# Side-chain replacements in a minibinder designed against PAI 1

The target was protease synthase and sporulation negative regulatory protein PAI 1, from Bacillota.

Target sequence: MNLSIRKMEEADIESVQQVAVTSWHTTYEGIIPKGTRDTFLAGAYSEDMLLRRLKGSHFFVAVVDAKVIGFANFSPVTDKGTMELAAIYILPEYQGMGVGTALLEAGKQINRNAAIYIHVEKENKQGTRFYEHKGFKKVEEFTEDFAGQQLQTVRMVLS

Starting binder sequence: MFTLEEYFRLVREELRRGNYLRAQAYLLAFILLAAGDEEGAEEAVREGERKLASAGLSPDVAWLFYMSDEEFEEFMRRLARLAEEARR

All structures and binding effects described here were computed, and confirming them would take experiments.

1. The first candidate changed binder Leu28 to Arg and Tyr66 to Phe; predicted binding was greatly diminished, and the starting design remained the parent. Leu28, in helix 2, had rested against target Ile32 and Thr36, and Tyr66, in helix 4, against target Ser75 and Pro76. The candidate could not be placed reliably on the target. Burying a charge at position 28 was a plausible cause, although neither replacement was tested alone.

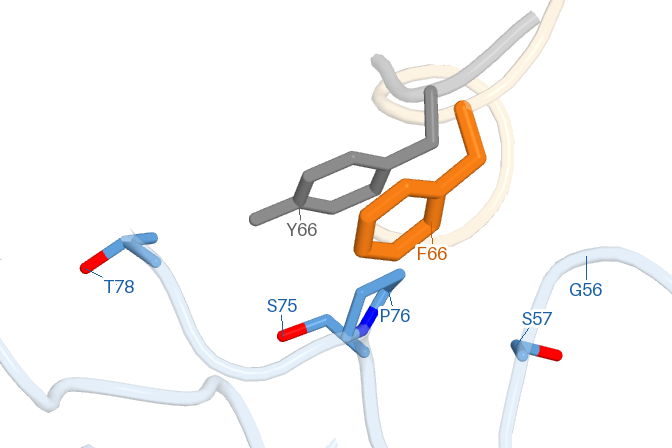
Tyr66 to Phe, laid onto the parent's pose near target Ser75 and Pro76, with the old side chain gray, the new one orange and target residues blue. The close-ups each come from a single predicted structure, whose polar contacts are dashed; the text goes by what most predictions agree on, which may be fewer bonds.

2. Changing Trp63 to Phe and Arg78 to Lys left the binder's predicted affinity about the same, and the parent was kept. In helix 4, the smaller ring still met target Ala44, Met49 and Arg53. In helix 5, lysine preserved the hydrogen bond to target Ser46 but lacked the salt bridge to Asp48, suggesting that this bridge was dispensable.

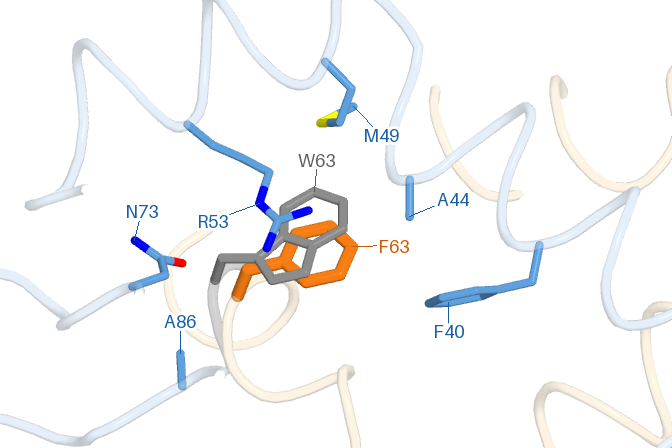
Trp63 to Phe, beside target Ala44, Met49 and Arg53.

3. The prediction for binder Phe65 to Arg was a gain in binding, and this candidate became the parent. The phenylalanine, in helix 4, had made no steady target contact. Arginine formed a salt bridge with target Glu144 and lay against Phe146, so a long, positive side chain appeared to suit this acidic spot. Binder Tyr20 also gained a hydrogen bond to target Glu84.

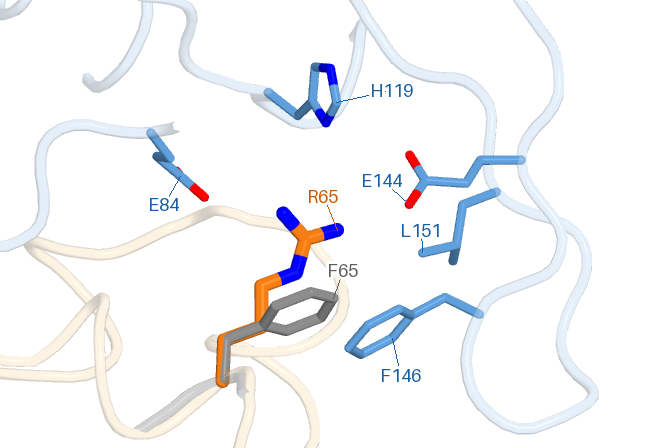
Phe65 to Arg near target Glu144 and Phe146, with the old binder laid onto the new pose.

4. With Arg16 changed to Ser, the binder was expected to bind about equally well, and the replacement was not adopted. Arginine had reached from helix 1 to target Phe146 and Ala147, whereas serine made no lasting contact. Those interactions apparently contributed little.

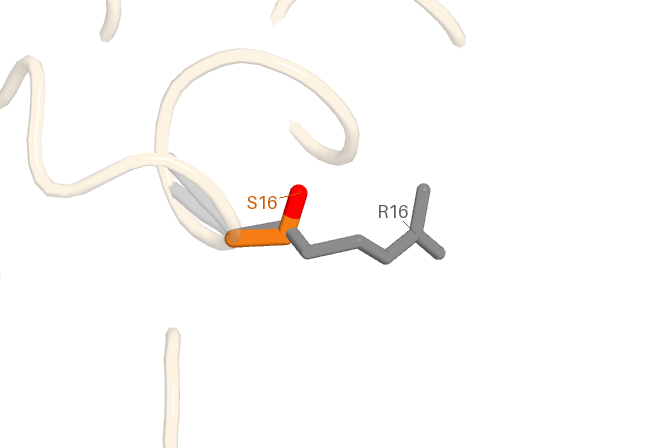
Arg16 to Ser, with the old binder laid onto the new pose and no target residue near enough to draw.

5. This candidate changed binder Leu57 to Lys and Val61 to Thr; modelled binding was essentially preserved, and the parent stood. Both positions lay in the loop before helix 4. Lysine kept leucine's contacts with target Thr27 and Tyr89, lost Tyr28 and hydrogen-bonded to the Ile88 backbone, possibly an even trade. Valine had only grazed target Phe40, and threonine found no steady partner.

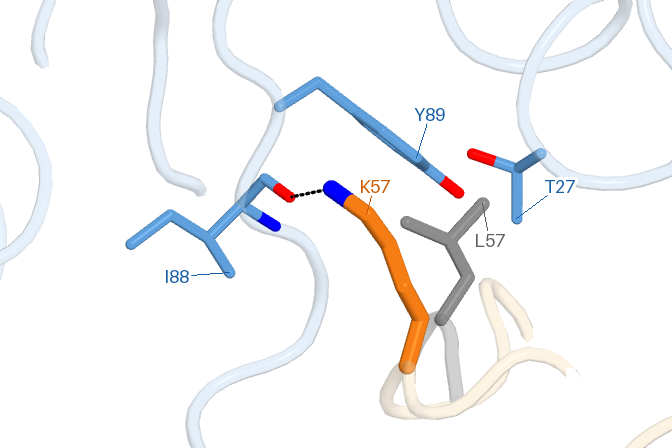
Leu57 to Lys near target Thr27, Ile88 and Tyr89, with the old binder laid onto the new pose.

6. Within the binder, Ala25 to Ile and Ser58 to Leu increased predicted affinity, and both were carried forward. Ile25, in helix 2, reached target Phe146, which alanine had not. In the loop, serine had only brushed target Ile88 and Phe130, whereas leucine settled against Ala86. Added nonpolar packing at either site may have helped. Binder Asn19 and Gln24 also gained hydrogen bonds to target Glu144 and Tyr28, respectively, while binder Asp60 lost its salt bridge to target Arg53.

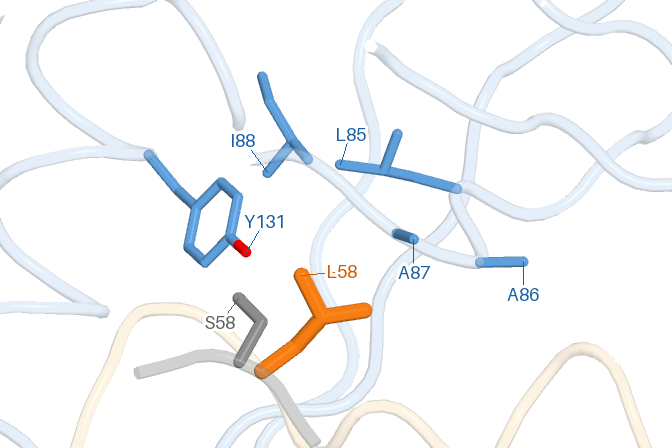
Ser58 to Leu near target Leu85, Ala86 and Ala87, with the old binder laid onto the new pose.

7. The computed result for binder Ile31 to Ala with Ala83 to Leu was a large loss of binding, and both were discarded. Ile31, in helix 2, had covered target Thr36, Thr39 and Phe40; alanine reached only Phe40. Leu83, in helix 5, took up contact with those threonines, but the binder shifted and its Leu28 and Leu52 lost some packing. Bulk added from another helix apparently could not substitute for Ile31, or was itself disruptive.

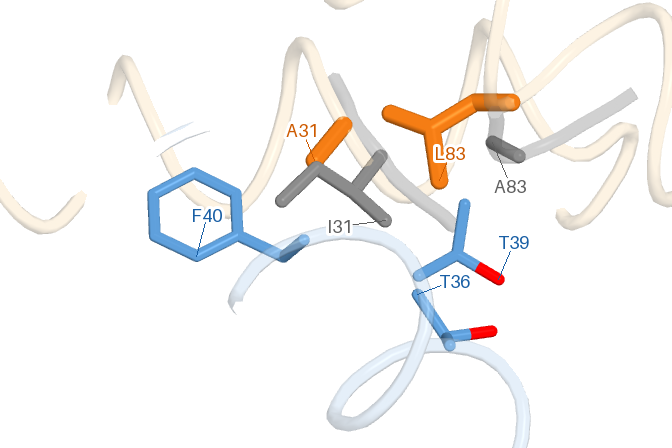
Ile31 to Ala and Ala83 to Leu, beside target Thr36, Thr39 and Phe40.

8. With Gln24 changed to Gly, the binder was predicted to bind far worse, so glutamine stayed. Its hydrogen bond to target Tyr28 disappeared, and the binder adopted a different pose. Beyond removing that bond, the flexible glycine may have destabilized helix 2, which supplied much of the interface.

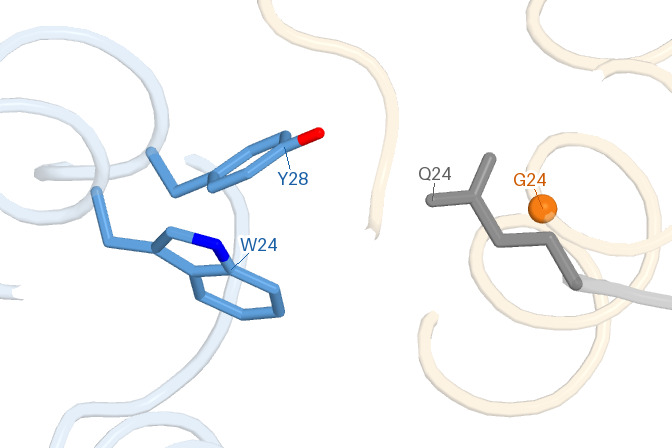
Gln24 to Gly, beside target Trp24 and Tyr28.

9. This candidate combined binder Glu49 to Pro with Trp63 to Phe; predicted binding was enhanced, and it became the parent. Glu49, in helix 3, had touched target Leu151 but sat near the like-charged Glu123. Proline fitted against target Phe146, Gln149 and Leu151, and nearby binder Val45 also reached Phe146. Phe63 kept contact with target Ala44 and Arg53 but not Met49. Although proline often strains helices, reduced repulsion and closer packing probably outweighed that cost. The neutral result of candidate 2 also pointed toward position 49, without isolating it.

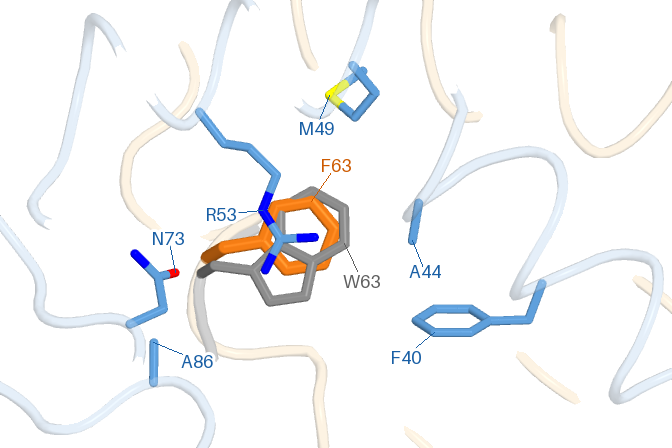
Trp63 to Phe, among target Phe40, Ala44, Met49 and Arg53.

10. Changing Ala53 to Tyr in binder helix 3 decreased computed affinity, and alanine was retained. Tyrosine kept the contacts with target Glu121 and Glu123, and its backbone hydrogen-bonded to Asn124. However, binder Ser54 and Gly56 lost their hydrogen bonds to that target loop, and binder Pro49 left target Leu151. The ring may have been too bulky for this close approach.

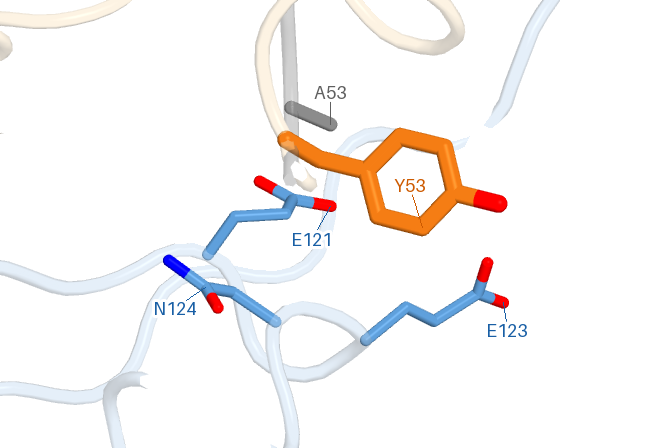
Ala53 to Tyr, beside target Glu121, Glu123 and Asn124.

11. The prediction for binder Pro49 to Arg with Leu82 to Gln was no appreciable change in binding, and the parent was kept. Arginine gave up target Phe146 but formed a salt bridge with Glu123 and hydrogen bonds to Gln149 and the Gln150 backbone. In helix 5, Gln82 only skimmed the surface around target Ala42, where leucine had packed. The polar gains may have balanced the lost packing.

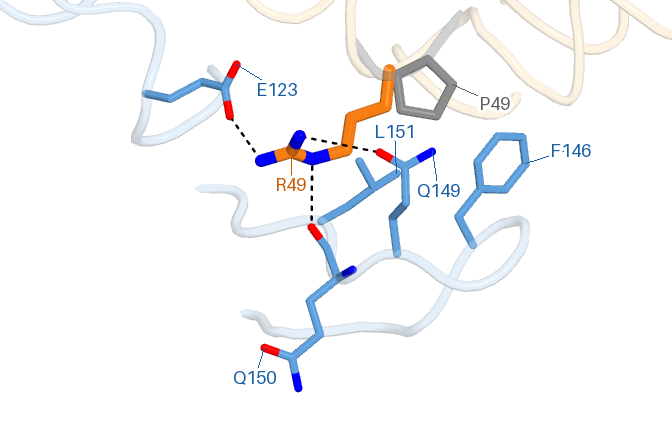
Pro49 to Arg, beside target Glu123, Phe146, Gln149 and Leu151.

12. With Pro49 changed to Glu and Leu79 to Phe, the binder was expected to bind worse, and neither replacement was kept. Glutamate retained only target Leu151 among proline's partners, and binder Gln24 lost its bond to target Tyr28. Phe79, in helix 5, added target Phe40 to the existing Thr39 contact. The result agreed with glutamate being a poor fit at position 49, though the larger residue at 79 could have contributed.

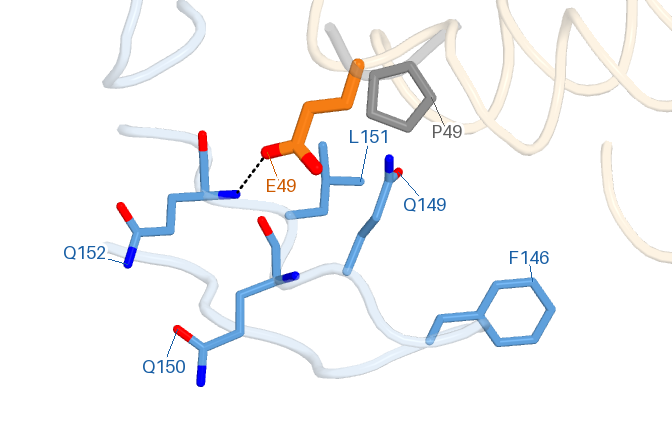
Pro49 to Glu, beside target Phe146, Gln149 and Leu151.

13. This candidate changed binder Arg50 to Leu and Phe63 to Arg; modelled binding was sharply diminished, and the parent stood. Position 50, in helix 3, made only glancing contact with target Gln149 with either residue. Arg63 lost the ring's contact with target Ala44 and brought a positive charge beside target Arg53, making it the likelier cause.

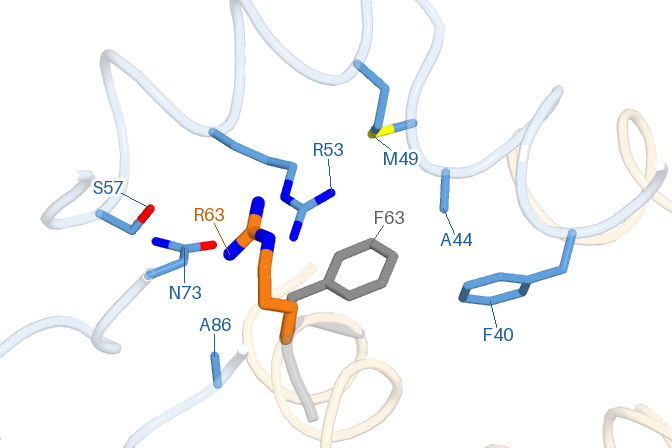
Phe63 to Arg, beside target Ala44, Arg53 and Ala86.

14. Within the binder, Asn19 to Arg and Phe63 to Tyr scarcely altered predicted affinity, and neither was adopted. Arg19, in a loop, replaced a hydrogen bond to target Glu144 with a salt bridge, but binder Arg22 lost its own bridge to that residue, perhaps cancelling the benefit. Tyr63 lay against target Met49 and Arg53, consistent with this site accepting different aromatic rings.

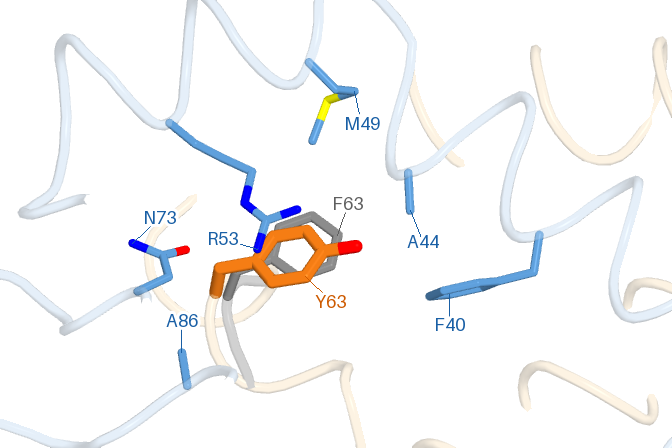
Phe63 to Tyr, beside target Ala44, Met49 and Arg53.

15. The computed result for binder Arg50 to Ala was essentially no change in binding, and the parent was retained. Both residues made only marginal contact with target Gln149. The arginine thus seemed dispensable, which strengthened the inference that Arg63 had caused the loss in candidate 13.

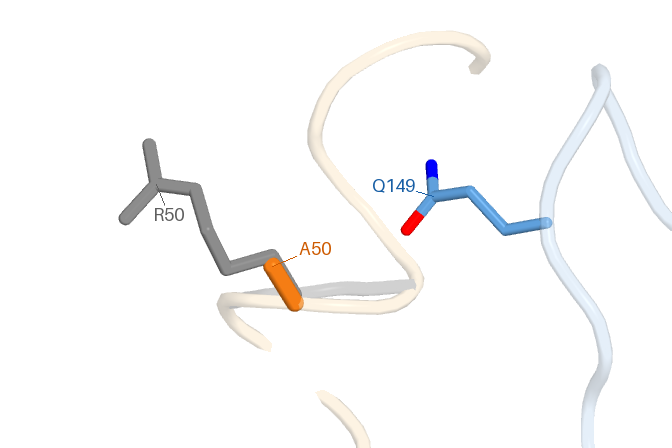
Arg50 to Ala, beside target Gln149.

Candidate 9 was the best design overall, with a confidently modelled interface and far better predicted binding than the start. It carried Ala25 to Ile, Glu49 to Pro, Ser58 to Leu, Trp63 to Phe and Phe65 to Arg.

Final binder sequence: MFTLEEYFRLVREELRRGNYLRAQIYLLAFILLAAGDEEGAEEAVREGPRKLASAGLLPDVAFLRYMSDEEFEEFMRRLARLAEEARR

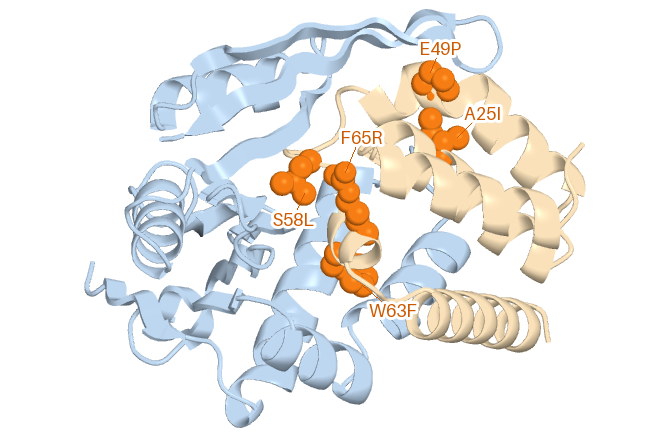
The final complex, with the target pale blue, the binder pale orange and side chains that differ from the start as orange spheres.

The predictions favored a binder whose helix 2 offered nonpolar side chains: Ile25 against target Phe146, and Leu28 and Ile31 against the target patch of Ile32, Thr36, Thr39 and Phe40. They also favored Gln24 bonding to target Tyr28, Leu58 against target Ala86, a small residue at binder position 53, proline or arginine at 49, and an aromatic ring at 63. Arginine was preferred to phenylalanine at 65, although its contacts did not persist in the final model. Binder Asp60 hydrogen-bonded to target Trp24, Tyr45 and Tyr89 but was never varied.

The predictions disfavored glycine at binder position 24 and tyrosine at 53. On the less direct evidence of paired replacements, they also argued against burying a charge at 28, shortening residue 31, or placing like charges together, as with binder Glu49 near target Glu123 and binder Arg63 near target Arg53.